Researcher: The target is the flagellar basal-body rod protein FlgC.

Target sequence: MKINNGFDISASALTAQRLRMDVISSNIANAETTRAKVENGQAIPYRRKTVVLEPNQSGFADVLKAQMEGSSTSAAGVKVSQIQEDQSPLKPVYNPGHPDADKDGYVYMPNVDIMKEMVDMISATRSYEANVTALNASKAMVSKALEIGR

Starting minibinder: DGSGRLTLEELAELEDAAKELFDKEIKKASPEDVKRERRLKDAVMGIFRSIFRALRENGADSISALKLFRSLRDALLNV

Co-folded model of the target and the binder:
Amino acid sequence: MKINNGFDISASALTAQRLRMDVISSNIANAETTRAKVENGQAIPYRRKTVVLEPNQSGFADVLKAQMEGSSTSAAGVKVSQIQEDQSPLKPVYNPGHPDADKDGYVYMPNVDIMKEMVDMISATRSYEANVTALNASKAMVSKALEIGR
Amino acid sequence: DGSGRLTLEELAELEDAAKELFDKEIKKASPEDVKRERRLKDAVMGIFRSIFRALRENGADSISALKLFRSLRDALLNV
Repeated sequence: MKINNGFDISASALTAQRLRMDVISSNIANAETTRAKVENGQAIPYRRKTVVLEPNQSGFADVLKAQMEGSSTSAAGVKVSQIQEDQSPLKPVYNPGHPDADKDGYVYMPNVDIMKEMVDMISATRSYEANVTALNASKAMVSKALEIGR
Repeated sequence: DGSGRLTLEELAELEDAAKELFDKEIKKASPEDVKRERRLKDAVMGIFRSIFRALRENGADSISALKLFRSLRDALLNV
């Protein structure tokens, strides 16, 4: 991808928001996954994932590093630092007939609220749309410049 | 429960939450951005109307949450 300040800012924000939407999709798809993995012979339910975003201007050293990477002008820019599991408690449901029920008859369901995930998705796509518009404008400017030089 | 599905009541609650989200953002938007935010709001509200119509026509009282997610995402990305 061709790099310039306007293009870099838009591309990094689009990547962050796209990942956020993918994570939200995974949370919804796994809202009832009681067996996301098995550790030591025990089923471990899916936990909600979140994307941790960092502003590009979080400290002096980070600002200096961002300038070295060509992103110092993106005060509104964000980047993905990691994907974390939400630490909220799992949702216990009494269902002793469930194959993943514990000895007390409880199944621990993922800590996913589908309604909240949907609202988060709408919020993320609003940010995505704004950045796509900026990216398309940058692409149009590059295309016009190439036409002129031809 | 069929927790991968949203009932008509839950859909109505989500529609209200989405409307509030857009109305809040339109109040904050600059004059240049208001038209875009309103277009996005209209697209989302239109999808909810289409879903309610489809559920009514089929006699269904719920929709897959993942299907709803995909419909909203695709519409918002193509506005």

Modeller: Every structure and outcome here is a computed prediction, with no binding measurements behind it.

Researcher: Tell me whether editing the binder's glutamate 10 to glutamine and leucine 66 to methionine affects binding.

Modeller: It seems to: predicted binding improves. Position 10, in the first helix, still rests on target Met115, and position 66, in the third, on target Ile28 and Ala29. Shedding a charge or gaining flexibility may suit these nonpolar partners, but neither edit can be credited alone. This becomes the running best.

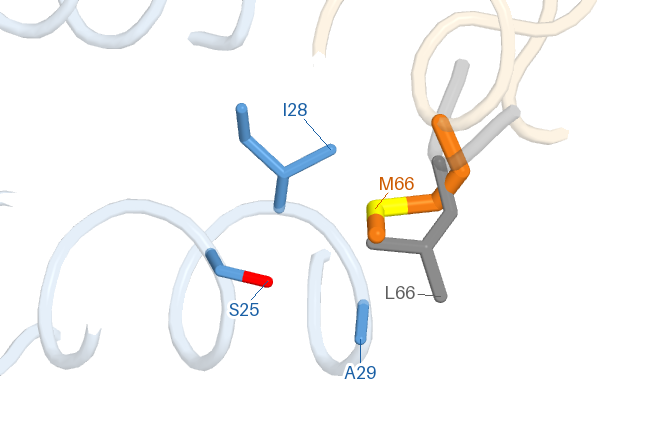
Leucine 66 to methionine beside target Ser25, Ile28 and Ala29, with the old side chain gray, the new orange and the target blue. The close-ups each come from a single predicted structure, whose polar contacts are dashed; the text goes by what most predictions agree on, which may be fewer bonds.

Researcher: True or false: relative to the running best, leucine 40 to valine with methionine 66 to leucine would favor binding.

Modeller: False; it is predicted to disfavor binding, and the binder's placement becomes uncertain. Leu40, in the second helix, lay against target Arg126 and Glu129, which shorter valine may struggle to reach. Undoing the edit at 66 could also contribute.

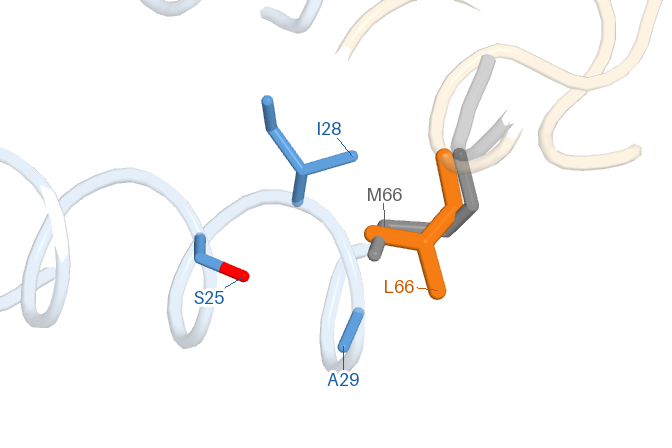
Methionine 66 to leucine near target Ser25, Ile28 and Ala29.

Researcher: Does the variant with glutamine 10 to methionine and leucine 21 to asparagine retain less affinity than the running best?

Modeller: Yes, it is expected to retain less. Binder Met10 keeps the contact with target Met115. Where binder Leu21 grazed target Val119, Ser123 and Arg126, Asn21 hydrogen-bonds to Arg126. But that arginine loses its packing with binder Phe22 and its salt bridge with binder Glu25, possibly a poor trade.

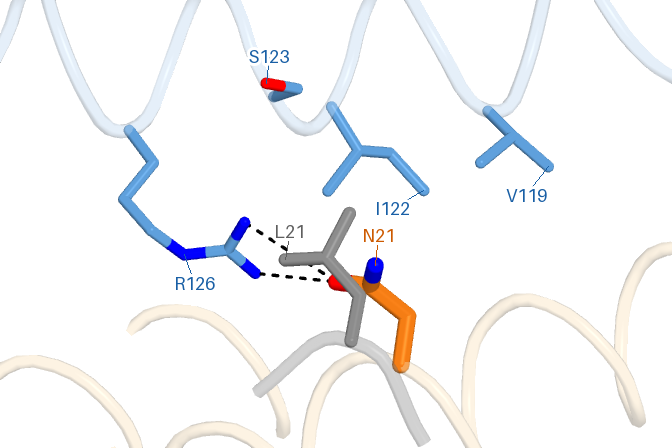
Leucine 21 to asparagine among target Val119, Ile122, Ser123 and Arg126.

Researcher: Any binding penalty from glutamate 13 to aspartate with arginine 36 to phenylalanine?

Modeller: Yes, a large predicted penalty, with no reliable binding arrangement. Binder Glu13 only brushed target Met115, while binder Arg36 lay against target Glu129 and Ala130. A neutral ring may suit that acidic neighbor less than arginine, though the edits can't be separated.

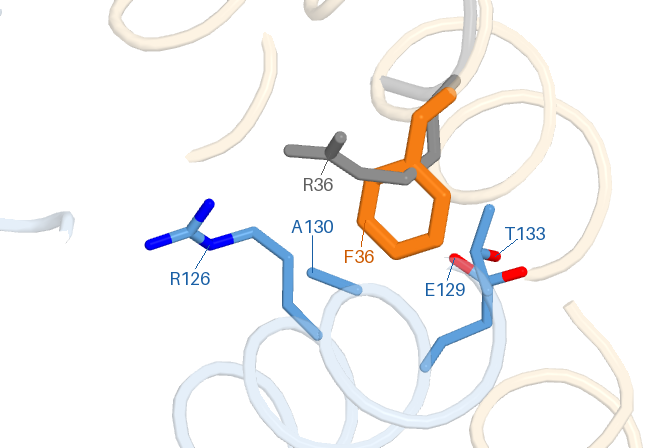
Arginine 36 to phenylalanine, overlaid on the earlier pose, near target Glu129 and Ala130.

Researcher: Judge the variant with phenylalanine 22 to tyrosine and arginine 39 to methionine: does binding drop?

Modeller: Yes, it drops sharply in the prediction, and the binder has no dependable position. Its Phe22 sat against target Ile122 and Arg126, where an added hydroxyl might fit poorly. Methionine also cannot replace Arg39's salt bridge to target Glu129. Either could matter.

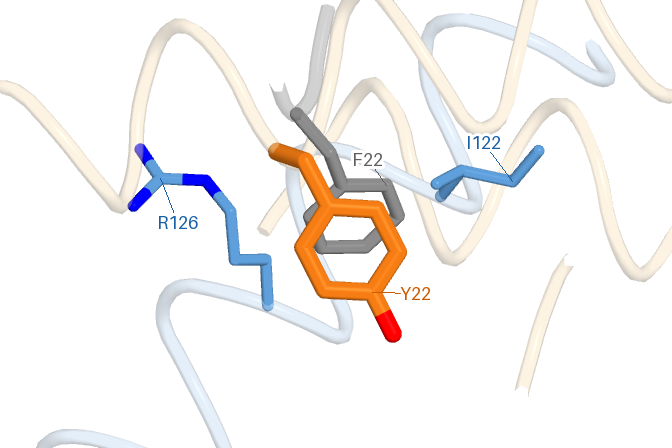
Phenylalanine 22 to tyrosine, overlaid on the earlier pose, beside target Ile122 and Arg126.

Researcher: Tell me whether leucine 14 to glycine with glutamate 25 to tyrosine affects binding.

Modeller: It seems to: predicted binding weakens greatly, leaving the docking uncertain. Glycine removes the side chain that covered target Met115 and Met118, and may loosen the binder's first helix. Tyrosine lacks the charge that paired Glu25 with target Arg126.

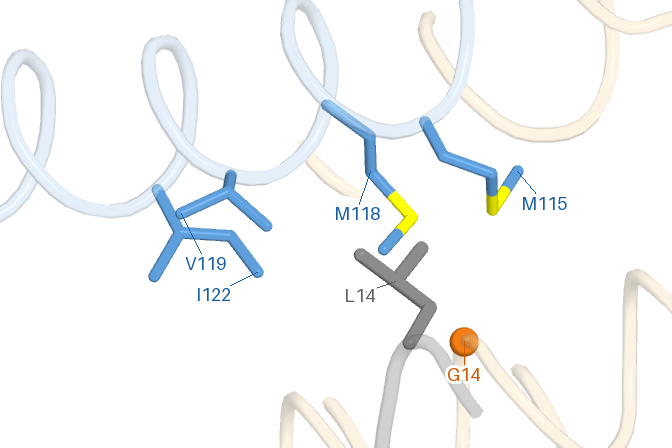
Leucine 14 to glycine near target Met115 and Met118.

Researcher: True or false: phenylalanine 22 to lysine with leucine 76 to isoleucine would favor binding.

Modeller: False; it is predicted to disfavor binding strongly, with no trustworthy pose. Lysine would bring positive charge to where the ring met target Ile122 and the positive Arg126. That looks more disruptive than reshaping binder Leu76, which rested on target Thr125, but this is an inference.

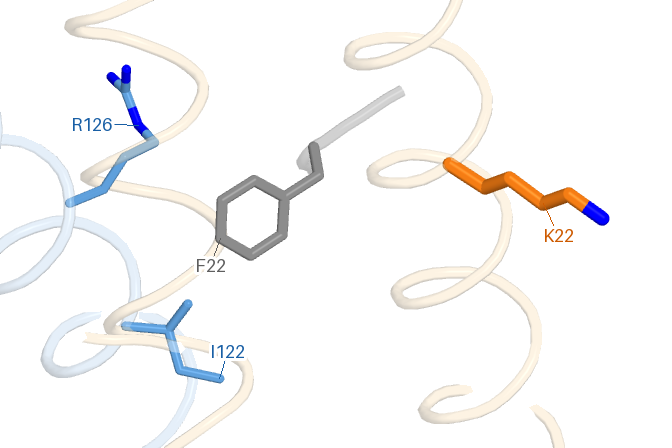
Phenylalanine 22 to lysine, overlaid on the earlier pose, beside target Ile122 and Arg126.

Researcher: Does the serine 3 to glycine variant retain less affinity than the running best?

Modeller: Yes, far less by prediction, and its placement is unresolved. Ser3, in the binder's opening loop, only skimmed target Glu32, so contacts hardly explain this. Glycine may make the loop too mobile.

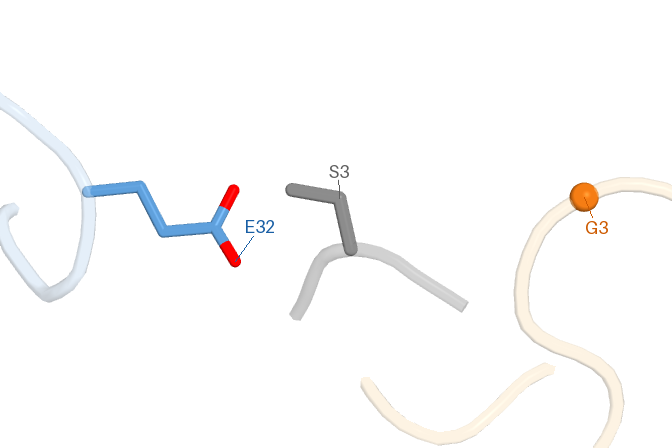
Serine 3 to glycine, overlaid on the earlier pose, near target Glu32.

Researcher: Any binding penalty from phenylalanine 22 to tyrosine with leucine 72 to glutamine?

Modeller: Yes, a heavy computed penalty, without a convincing complex. Binder Leu72, in the third helix, covered target Met121 and Ile122, a greasy surface probably ill suited to an amide. Binder Tyr22 is again suspect, but again it isn't alone.

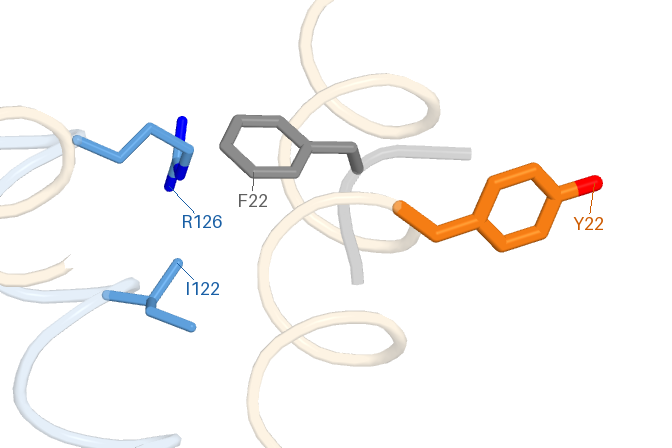
Phenylalanine 22 to tyrosine, overlaid on the earlier pose, with target Ile122 and Arg126.

Researcher: Judge the leucine 40 to methionine variant: does binding drop?

Modeller: No, predicted binding climbs. Binder Met40 stays against target Arg126, though neither it nor binder Arg36 now packs against target Glu129. Meanwhile binder Leu76 gains target Ile122. A long, flexible side chain may let the helices settle better, which would also fit the valine result. This is the new running best.

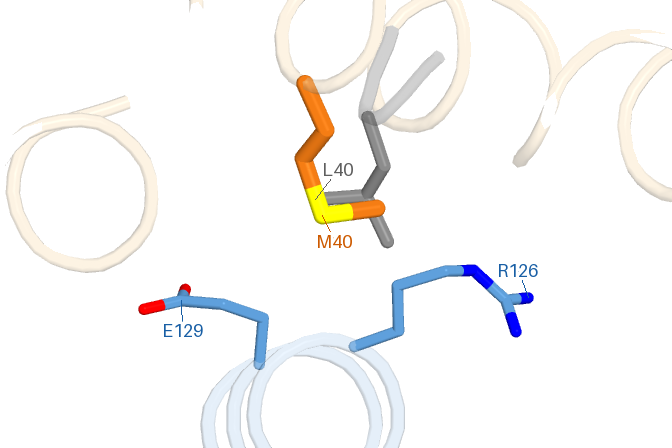
Leucine 40 to methionine beside target Arg126 and Glu129.

Researcher: Tell me whether glutamate 37 to serine with leucine 77 to arginine affects binding.

Modeller: It seems to: modelled binding weakens greatly. Binder Glu37's salt bridge to target Arg126 disappears. Binder Leu77 lay against target Thr125 and Tyr128, whereas Arg77 sits near target Arg18 and probably repels it. A backbone hydrogen bond gained between binder Ser3 and target Glu32 apparently can't compensate.

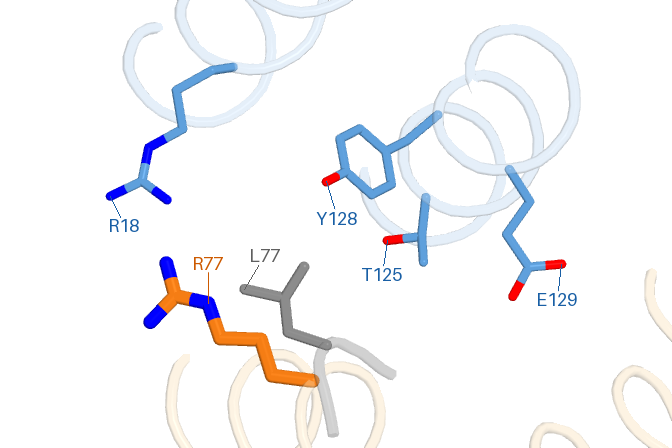
Leucine 77 to arginine near target Arg18, Thr125 and Tyr128.

Researcher: True or false: glutamate 13 to tyrosine with leucine 21 to isoleucine would favor binding.

Modeller: False; the prediction is weaker binding. Binder Tyr13 meets target Met115 more fully than glutamate did, and binder Ile21, like leucine, just brushes target Val119, Ile122 and Arg126. Binder Leu77 loses target Thr125, but the contacts offer no clear explanation.

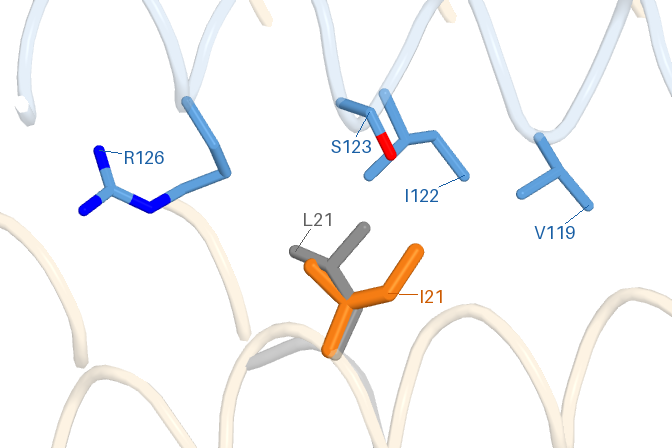
Leucine 21 to isoleucine, with the old binder overlaid on the new pose, near target Val119, Ile122 and Arg126.

Researcher: Does the glycine 46 to serine variant retain less affinity than the running best?

Modeller: No, it is expected to retain about the same. Neither residue at this spot in the binder's second helix touches the target consistently. Binder Arg36 picks up target Thr133 without evident benefit, and the running best stands.

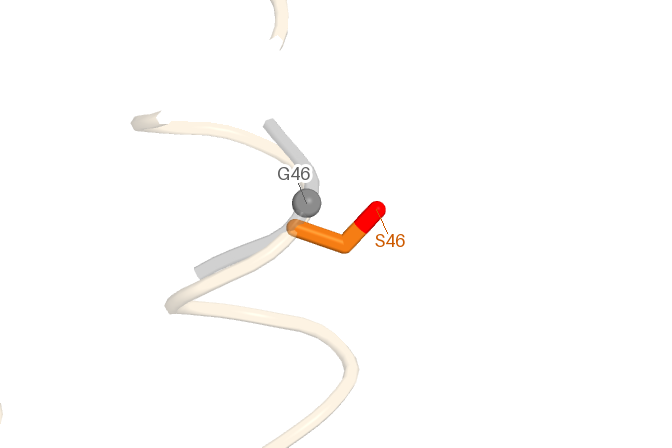
Glycine 46 to serine, with no target residue close enough to draw.

Researcher: Any binding penalty from alanine 17 to leucine?

Modeller: None predicted, and no real bonus either. Leucine reaches target Val119, which alanine only grazed, while target Met115 exchanges binder Gln10 for binder Glu13. Extra hydrophobic contact need not help, and the edit isn't kept.

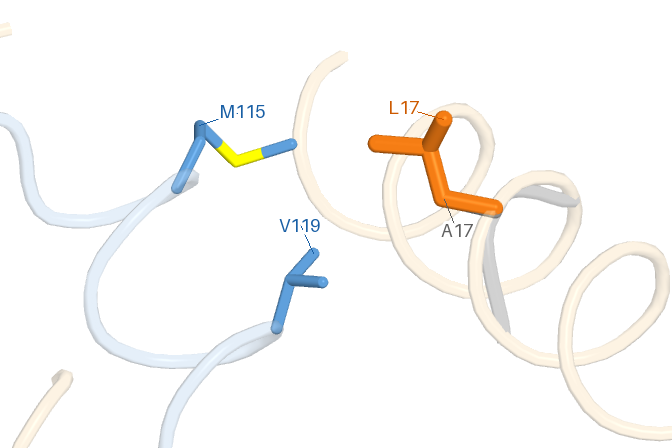
Alanine 17 to leucine beside target Met115 and Val119.

Researcher: Judge the glycine 4 to alanine variant: does binding drop?

Modeller: Yes, predicted binding drops steeply, and the binder's position becomes doubtful. Its Gly4 made only glancing contact with target Glu32 and Ile114. Perhaps the loop needs a backbone bend that glycine allows, or lacks room for a methyl group.

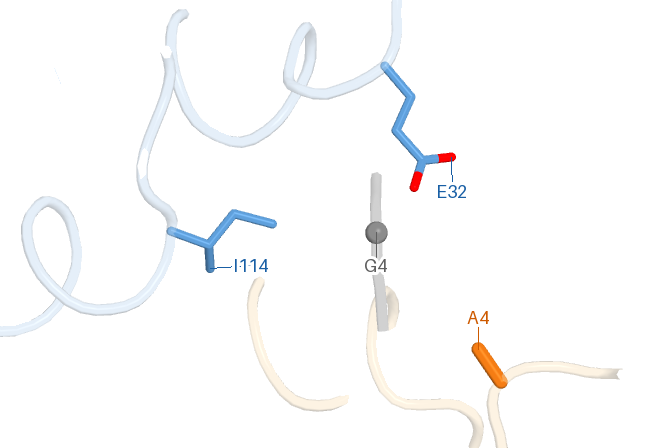
Glycine 4 to alanine, overlaid on the earlier pose, near target Glu32 and Ile114.

Researcher: Tell me whether leucine 76 to phenylalanine affects binding.

Modeller: It seems to: predicted binding weakens greatly, and the binder shifts. Its Leu76 nestled against target Ile122 and Thr125; the ring keeps Thr125 but leaves Ile122 for target Ala130 and Leu135. Binder Ala43 and Ile51 reach target Leu135 and Val142, respectively. The ring is probably too bulky for the original fit.

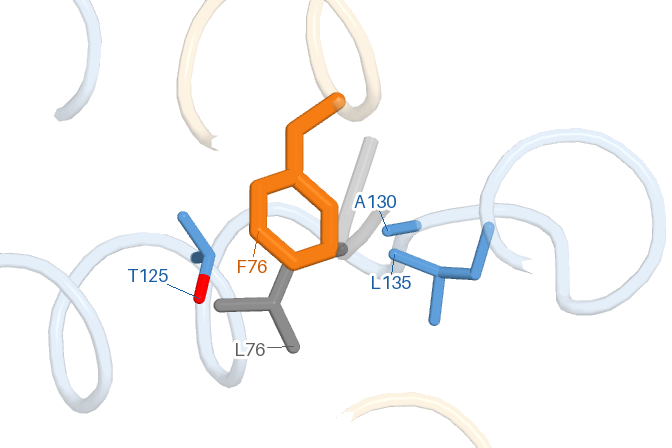
Leucine 76 to phenylalanine, with the old binder overlaid on the new pose, near target Thr125, Ala130 and Leu135.

Researcher: True or false: leucine 6 to valine with leucine 76 to isoleucine would favor binding.

Modeller: True, according to the prediction. Binder Leu6, in a strand, pressed on target Ile114; valine only skims Ile114 and Met115. Binder Ile76 keeps target Ile122 and Thr125. Elsewhere, binder Gly2 gains a backbone-to-backbone hydrogen bond with target Glu32, binder Arg36 meets target Thr133, and binder Arg73 meets target Met21. The pair may seat the binder better, and it becomes the running best. Isoleucine's tolerance here points to Lys22 as the earlier problem.

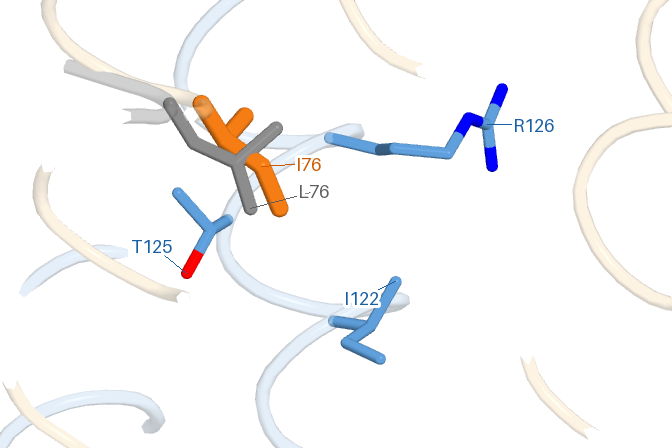
Leucine 76 to isoleucine beside target Ile122, Thr125 and Arg126.

Researcher: Does the isoleucine 76 to valine variant retain less affinity than the running best?

Modeller: Yes, it is predicted to retain less. Valine keeps target Thr125 but trades Ile122 for Arg126, and binder Arg36 loses target Thr133. One carbon shorter, it may be too small to reach Ile122, which phenylalanine also lost.

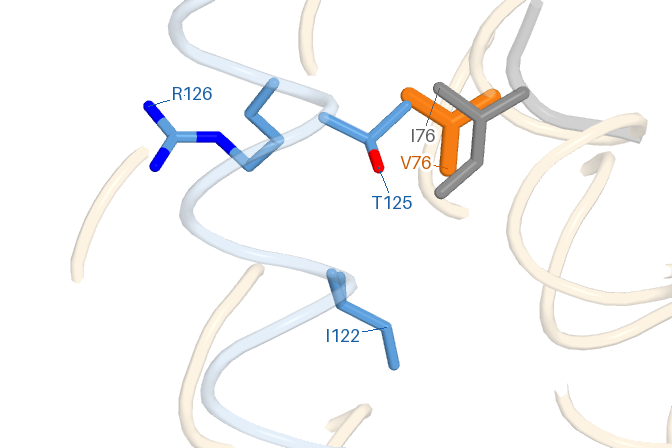
Isoleucine 76 to valine beside target Ile122, Thr125 and Arg126.

Researcher: Which design is best overall?

Modeller: The one carrying Val6, Gln10, Met40, Met66 and Ile76. It is predicted to bind far better than the starting design, with a confidently modelled interface.

Final sequence: DGSGRVTLEQLAELEDAAKELFDKEIKKASPEDVKRERRMKDAVMGIFRSIFRALRENGADSISAMKLFRSLRDAILNV

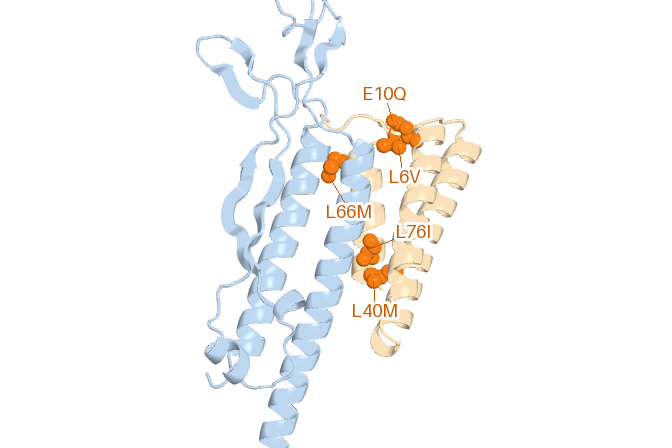
The final complex, with the target pale blue, the binder pale orange and side chains that differ from the start as orange spheres.

Researcher: What does this target want from a binder?

Modeller: The predictions favor a hydrophobic face along the target's helices. Binder Leu14, Leu21, Phe22 and Leu72 cover target Met115, Met118, Met121 and Ile122, helped by binder Leu68 and Phe69, which no variant probes. Binder Met66 covers target Ile28 and Ala29, and binder Leu77 meets target Thr125 and Tyr128. Binder position 76 seems to need a medium aliphatic side chain, isoleucine or leucine, spanning target Ile122 and Thr125.

Around target Arg126, they favor acidic partners at binder positions 25 and 37, with Phe22 and flexible Met40 alongside. They also favor keeping Ser3 and Gly4 in the binder's loop near target Glu32.

They disfavor phenylalanine or valine at binder position 76, each tested alone. Paired edits suggest, less firmly, avoiding polar groups on the hydrophobic face, positive charge near target Arg18 or Arg126, and removal of the binder's Arg36 or Arg39 near target Glu129.